Client: What is the target, and where does the binder sit?

Consultant: It is a bacterial integron gene cassette protein, possibly just one domain. The site combines a strand, its flanking loops and a helix, with aromatic side chains among acidic ones.

Client: The target's sequence is MGMDEPRETIPEEPQGDNPEESSWQFDFSFSESVSWDDLNFKITFVEPVSDELKAEIESVVTKWATNGVDNGYGGKMHSWEIDEKAWKKKNTTFSFWADMGSSNDEKALEVIFQELDKTGKVKGVRLS

The starting nanobody is EVQLVESGGGLVQAGGSLRLSCVASGITFSSDLLAWYRQPPGNERDWVATILGGHTSYADSVKGRFTVSRDNAKNTLYLQMNSLEPEDTATYYCWDASNNIWGQGTLVTVSS

Here is the predicted structure of the unmutated complex.
């Protein structure tokens, strides 16, 4: 799948300005209103999450957010928090929030989505 | 203030196709995060498709039938809708998520 080769010039790939289906294996969506200074992430997994994957997911979020506060993604995040009850529905969902501050939303989201995709276990991400 | 203007809606028979356009007026689109939503008559607004940095995502109900794309040179977001069904009847809105700005909507009516 995705065997199409990159093309040069005016993106002459099969999709032009519309690239092939996303390389991420999960779906992502937004509620109809987004507050970038109070953004909630809900990650849904394909199956109940092992203790090892829990630690991995929490590390991904912590590293991403710490980098966003310290170095930024085209601008800096202000704050973030993983709730005490972040894991719900028999360990099939994980939630946290962030104040994205002045960060560039595309850059920030691409970073964390790429890391989530590497786990191979994410079914979807909802932002609200 | 940015204004987004959708066009391309209309009456179409089931099985037909339409292409919607969304053009930013007054400034260039933010480059990053754009989406299509729809509001069926008498119902809540539902997410349809998103484009984020070359990545796309679709609601299950439209996968394989709808394609979101953008043309940066024309400052335009598109939604190609194929194999339309009466359940696709709705007012379609484009959304610039980065600026949290909505268009006024364009009505699509799919007749059986």
């Amino acid at each position: 799948m995705g065997m199409d080769e990159p093309r040069e010039t005016i993106p002459e790939e099969p999709q032009g300005d519309n690239p092939e289906e996303s390389s991420w294996q999960f779906d992502f969506s937004f509620s109809e209103s987004v507050s970038w200074d109070d953004l909630n992430f809900k990650i849904t997994f394909v199956e109940p999450v092992s203790d090892e994957l829990k630690a991995e997911i929490e590390s991904v979020v912590t590293k991403w957010a710490t980098n966003g506060v310290d170095n930024g993604y085209g601008g800096k995040m202000h704050s973030w928090e993983i709730d005490e009850k972040a894991w719900k529905k028999k360990n099939t969902t994980f939630s946290f929030w962030a104040d994205m501050g002045s960060s560039n939303d595309e850059k920030a989201l691409e970073v964390i989505f790429q890391e989530l995709d590497k786990t191979g276990k994410v079914k979807g991400v909802r932002l609200s | 203030e940015v204004q987004l203007v959708e066009s391309g809606g209309g009456l179409v028979q089931a099985g037909g196709s339409l292409r919607l356009s969304c053009v930013a007026s007054g400034i260039t689109f933010s480059s990053d995060l754009l989406a299509w939503y729809r509001q069926p008559p008498g119902n809540e607004r539902d997410w349809v498709a998103t484009i984020l940095g070359g990545h796309t995502s679709y609601a299950d109900s439209v996968k394989g039938r709808f394609t979101v794309s953008r043309d940066n040179a024309k400052n335009t977001l598109y939604l190609q809708m194929n194999s339309l069904e009466p359940e696709d009847t709705a007012t379609y809105y484009c959304w610039d998520a980065s600026n949290n700005i909505w268009g006024q909507g364009t009505l699509v009516t799919v007749s059986s």

How do they meet?

Consultant: The structures and binding outcomes here all come from prediction, with nothing measured. Numbering is sequential along each chain, without an antibody scheme. The binder's CDR2 covers target Trp24 and Phe28, while CDR1 and CDR3 reach target Phe30 and Trp36. Framework residues contribute too.

Client: What happens if binder His55 goes to Asn and Ser57 to Gly, both in CDR2?

Consultant: That mutant is predicted to bind far worse. His55 rests against target Ser22, Trp24 and Phe28; Asn keeps Trp24 and hydrogen-bonds to Ser23. Gly loses the serine's hydrogen bond to the target's Phe28 backbone, and the pose moves. Neither substitution can be blamed separately.

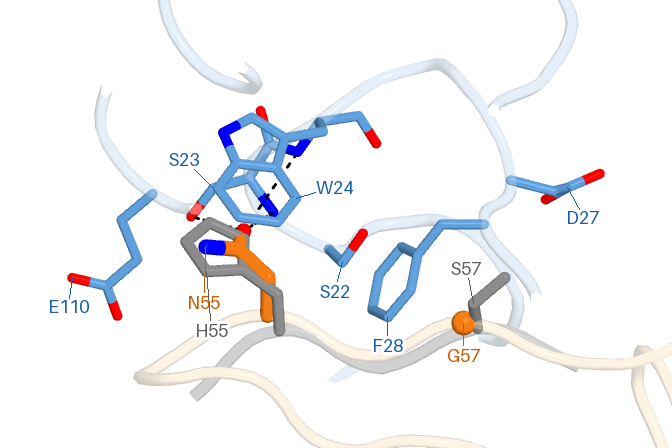
His55 to Asn and Ser57 to Gly near target Ser23, Trp24 and Phe28, with old side chains gray, new ones orange and target residues blue. Throughout, dashed lines are the polar contacts of just the one model drawn; the text counts only contacts that most of the models share.

Client: And Ser57 to Met?

Consultant: It is predicted to weaken binding greatly, leaving no reliable pose. Serine lies against target Phe28 and bonds to its backbone, so a long side chain without a hydroxyl probably fits poorly.

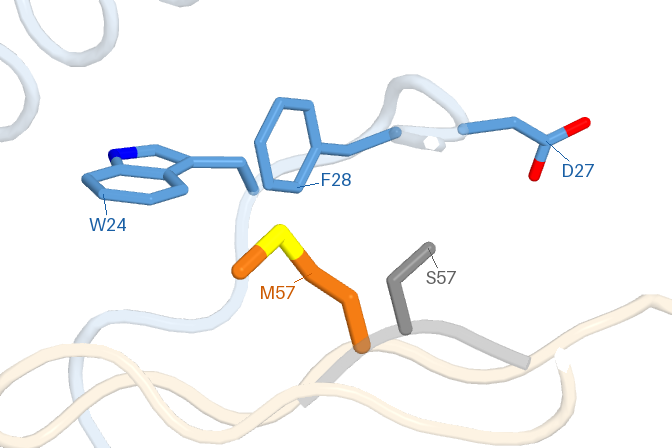
Ser57 to Met beside target Trp24, Asp27 and Phe28.

Client: How about His55 to Asn with Ala97 to Val in CDR3?

Consultant: This pair is predicted to bind better and becomes the baseline. In a shifted pose, Asn55 hydrogen-bonds to the target's Trp24 backbone while touching Trp24 and Phe28. Position 97 trades a backbone bond to target Trp36 for nonpolar contact with Phe30. Either substitution, or both, could be responsible.

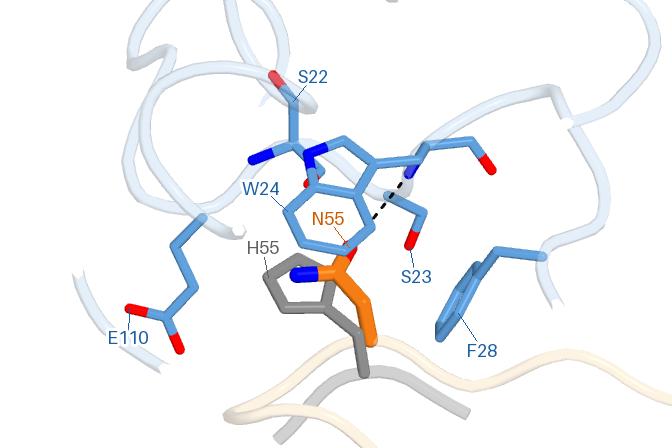
His55 to Asn near target Ser23, Trp24 and Phe28.

Client: What does Ser98 to Trp do in CDR3?

Consultant: The mutant is predicted to bind worse. Ser98 now makes a backbone hydrogen bond to target Trp36, which gives way to ring contacts with Trp36 and Asp105. Binder Asn55 also loses its Trp24 bond and Phe28 contact, suggesting that the bulk disturbs distant parts of the interface.

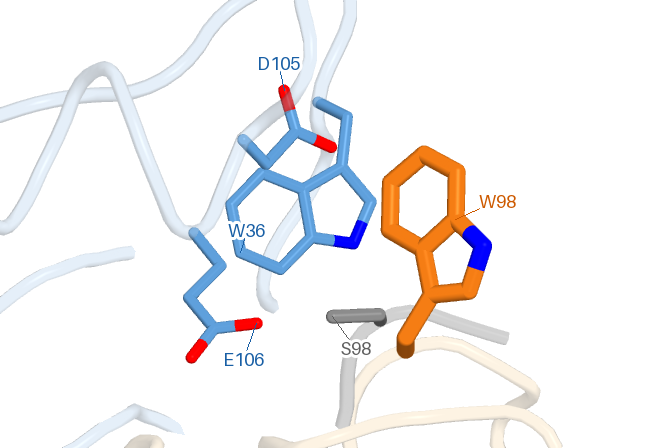
Ser98 to Trp beside target Trp36, Asp105 and Glu106.

Client: And Ser57 to Phe together with Ser98 to Trp?

Consultant: They are predicted to weaken binding sharply, and no dependable pose emerges. Both serines hydrogen-bond to the target, at Phe28 and Trp36 respectively. Trp98 alone costs less, so crowding by Phe57 plausibly adds to the damage.

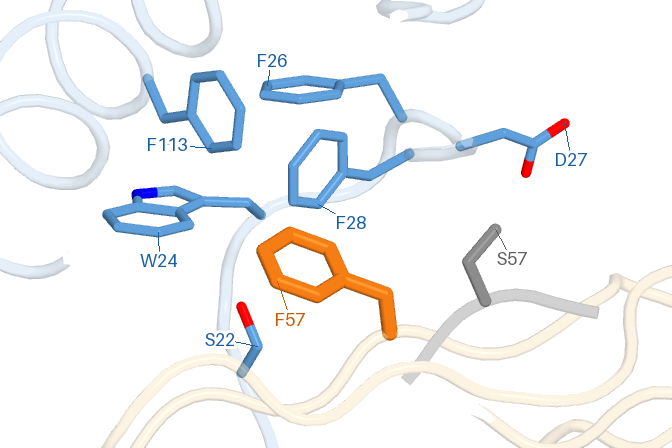
Ser57 to Phe near target Trp24, Asp27 and Phe28.

Client: What about Leu33 to Arg in CDR1?

Consultant: It is predicted to bind worse. Arg keeps leucine's contacts with target Phe30 and Trp36, reaches Leu109 and forms a salt bridge with Asp105. However, binder Leu52 loses target Glu110 and Phe113, and binder Arg45 loses Glu32. The new charge pair apparently cannot make up for that.

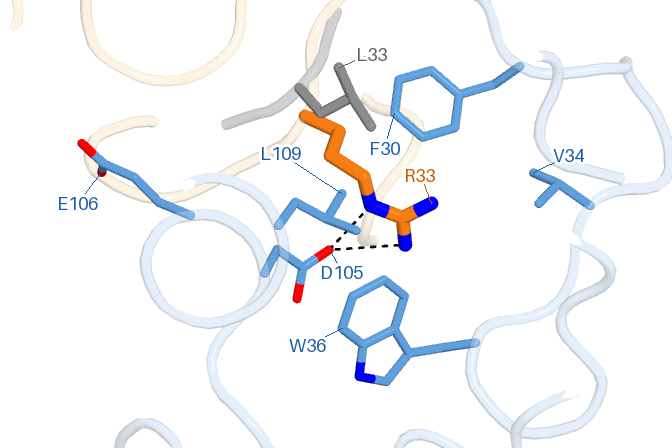
Leu33 to Arg among target Phe30, Trp36, Asp105 and Leu109.

Client: How does Val97 to Phe fare?

Consultant: This substitution is predicted to weaken binding. Valine touches target Phe30, and the ring adds Val34 and Trp36. But the pose moves, with binder Leu33 leaving Trp36 and binder Trp95 leaving target Ser31 and Glu32. The ring seems to gain contact at its neighbours' expense.

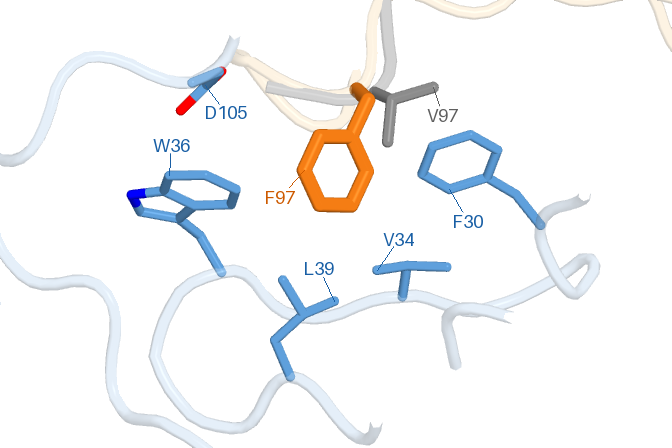
Val97 to Phe near target Phe30, Val34 and Trp36, with the old binder overlaid on the new pose.

Client: Suppose Ser57 goes to Gly and Val97 to Leu?

Consultant: That mutant is predicted to bind much worse. Leu97 keeps target Phe30 and adds a backbone bond to Trp36, while Gly57 gives up the bond to Phe28. Binder Arg70 gains a salt bridge with target Glu106, but binder Thr50 loses Phe30, and Asn55 loses its Trp24 bond and Phe28 contact. CDR2 appears loosened, though the cause could be either substitution.

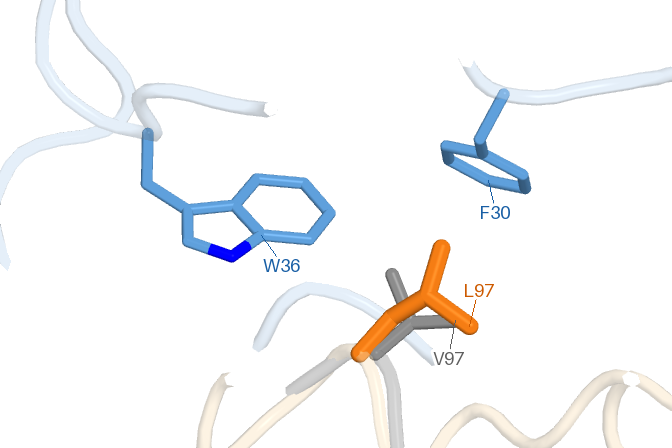
Val97 to Leu beside target Phe30 and Trp36, with the old binder overlaid on the new pose.

Client: And Leu33 to Tyr with Ser57 to Leu?

Consultant: They are predicted to bind far worse, with no trustworthy pose. Both enlarge residues already touching the target, Leu33 at Phe30 and Trp36, and Ser57 at Asp27 and Phe28. Crowding is plausible at either position.

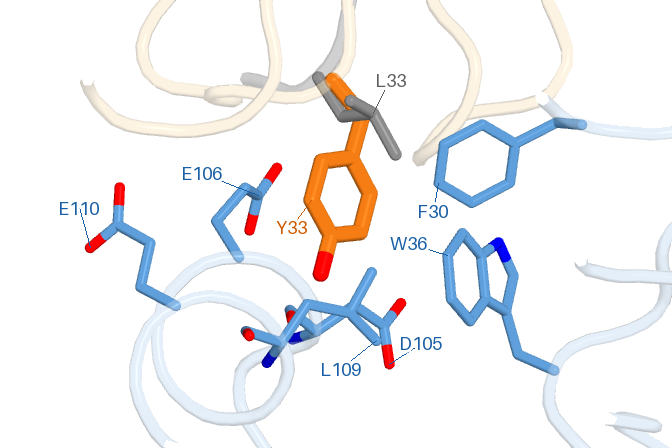
Leu33 to Tyr near target Phe30, Trp36 and Glu106, with the mutant overlaid on the baseline's pose.

Client: What does Gly53 to Asp do in CDR2?

Consultant: It is predicted to weaken binding. Glycine only grazes target Glu110, whereas Asp brings a negative charge close to it, and the two probably repel. The pose changes, with binder Leu33 gaining target Glu106 and framework Trp47 losing Phe28.

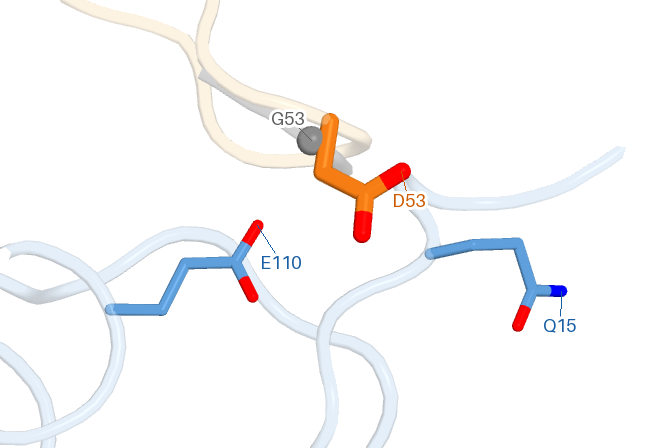
Gly53 to Asp near target Gln15 and Glu110, with the old binder overlaid on the new pose.

Client: What about binder Phe29 to Ser in CDR1?

Consultant: This mutant is predicted to bind better and is the new baseline. Neither side chain touches the target consistently, so contacts do not explain the gain. An effect on the loop's shape is possible.

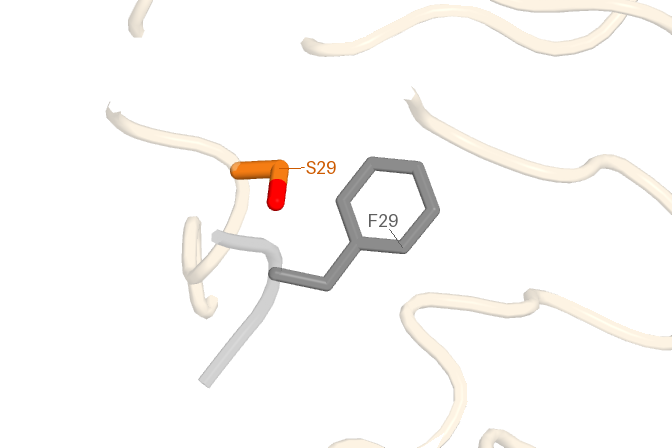
Binder Phe29 to Ser, with the old binder overlaid on the new pose and no target residue near enough to draw.

Client: And Leu33 to Asn plus Asn55 to Tyr?

Consultant: The combination is predicted to weaken binding severely and yields no credible pose. It puts a polar amide where leucine meets target Phe30 and Trp36. It also puts a large ring where Asn55 bonds to the target's Ser23 backbone, beside Trp24 and Phe28. Either could be costly.

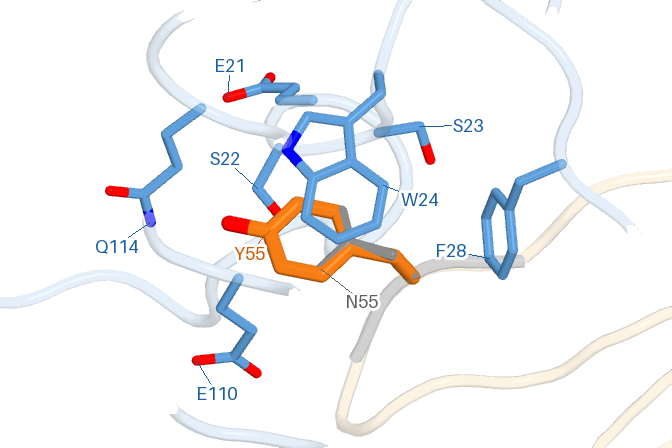
Asn55 to Tyr near target Ser23, Trp24 and Phe28.

Client: What about Ser57 to Gly on its own?

Consultant: It is predicted to strengthen binding, so the baseline takes it on. Position 57 loses its bond to target Phe28 and now only skims Asp27 and Phe28. However, binder Thr50 gains a hydrogen bond to the Phe28 backbone, and binder Tyr58's backbone bonds to Asp27. Removing the side chain may let CDR2 settle closer. Both earlier Gly57 mutants have Phe29 and a different residue at 97, so the benefit seems to depend on context.

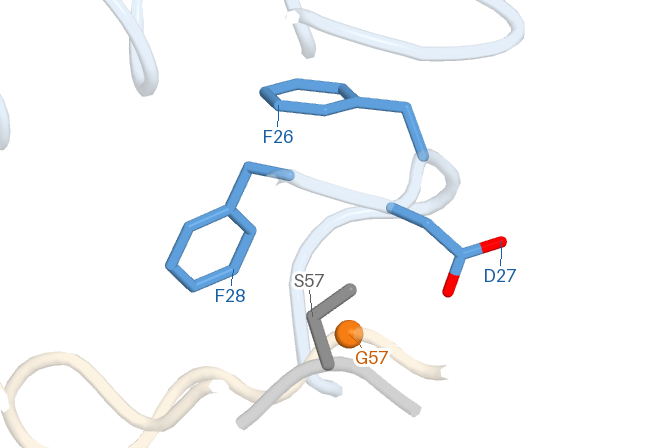
Ser57 to Gly beside target Phe26, Asp27 and Phe28.

Client: How does Asn55 to Asp fare?

Consultant: It is predicted to bind far worse, without a convincing pose. Asn bonds to the target's Trp24 backbone and touches Trp24 and Phe28. Asp is similar in size, but its side chain cannot donate a hydrogen bond, and its charge probably suits this acidic surface poorly.

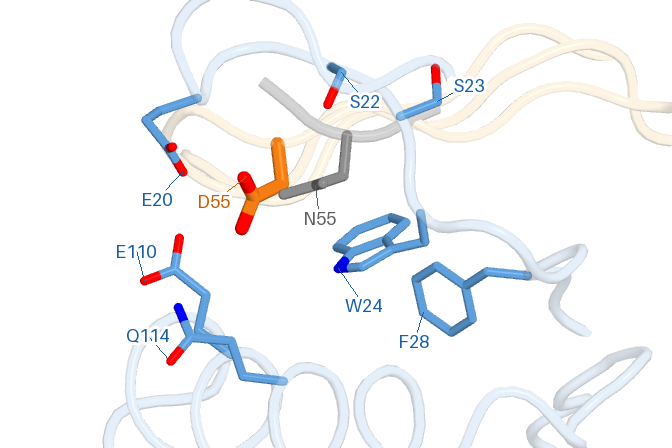
Asn55 to Asp near target Glu20, Trp24, Phe28 and Glu110.

Client: And Gly57 to Ala?

Consultant: That is predicted to weaken binding greatly. Alanine makes fuller contact with target Asp27 and Phe28, but binder Tyr58 loses its bond to Asp27, and binder Tyr37 loses Glu32. The methyl group may hold the chains apart without offering serine's compensating hydrogen bond.

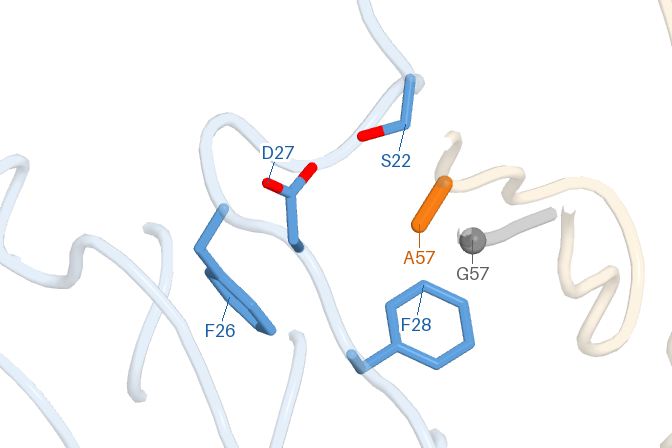
Gly57 to Ala beside target Phe26, Asp27 and Phe28.

Client: What of Leu33 to Ile with Thr56 to Ile in CDR2?

Consultant: This mutant is predicted to bind worse. Ile33 keeps target Phe30, Trp36 and Glu106 and adds Asp105, but loses the backbone bond to Glu106. Position 56 swaps a backbone bond to target Ser23 for contact with Glu20. Binder Ser31 also loses its bond to Glu106, and Leu52 loses Trp24. The lost hydrogen bonds may matter, but neither substitution is isolated.

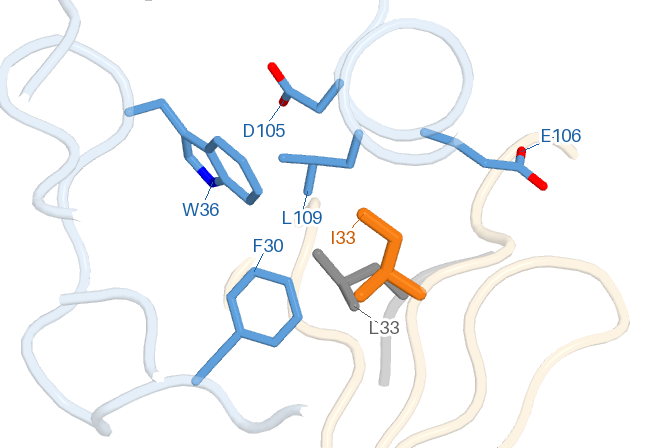
Leu33 to Ile among target Phe30, Trp36, Asp105 and Glu106.

Client: Which design comes out best overall?

Consultant: The one carrying Phe29 to Ser, His55 to Asn, Ser57 to Gly and Ala97 to Val. It is predicted to bind far better than the start, with a confidently modelled interface.

Its sequence is EVQLVESGGGLVQAGGSLRLSCVASGITSSSDLLAWYRQPPGNERDWVATILGGNTGYADSVKGRFTVSRDNAKNTLYLQMNSLEPEDTATYYCWDVSNNIWGQGTLVTVSS

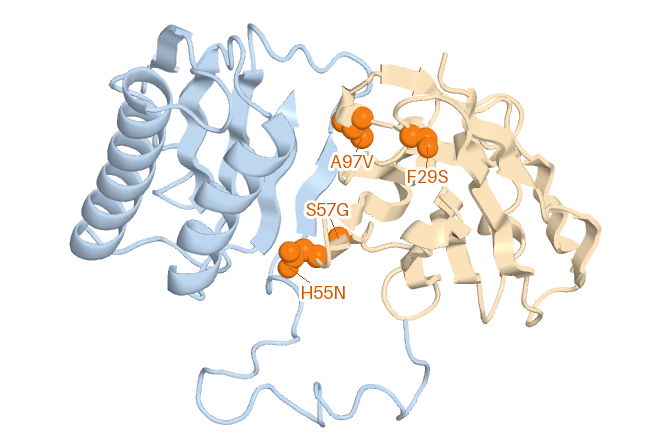
The final complex, with the target pale blue, the binder pale orange and side chains that differ from the start as orange spheres.

Client: So what does this target want from a binder?

Consultant: The predictions favor nonpolar cover for its aromatic residues, edged with hydrogen bonds. Binder Trp47, Thr50 and Leu52 cover target Phe28, while Leu33, Trp95 and Val97 meet Phe30. Binder Tyr37, Thr50 and Asn55 bond to the target's backbone, and binder Ser31 and Ser98 bond to Glu106. Framework Arg45 and Lys63 pair with target Glu32 and Asp27.

Among the substituted positions, they favor moderate nonpolar side chains at 33 and 97, a neutral amide at 55 and small residues at 53 and 98. Serine is favored at 29, as is glycine at 57 in this final context. They disfavor new negative charge at 53 or 55, nonpolar side chains at 57, and bulk that gains local contacts while displacing others.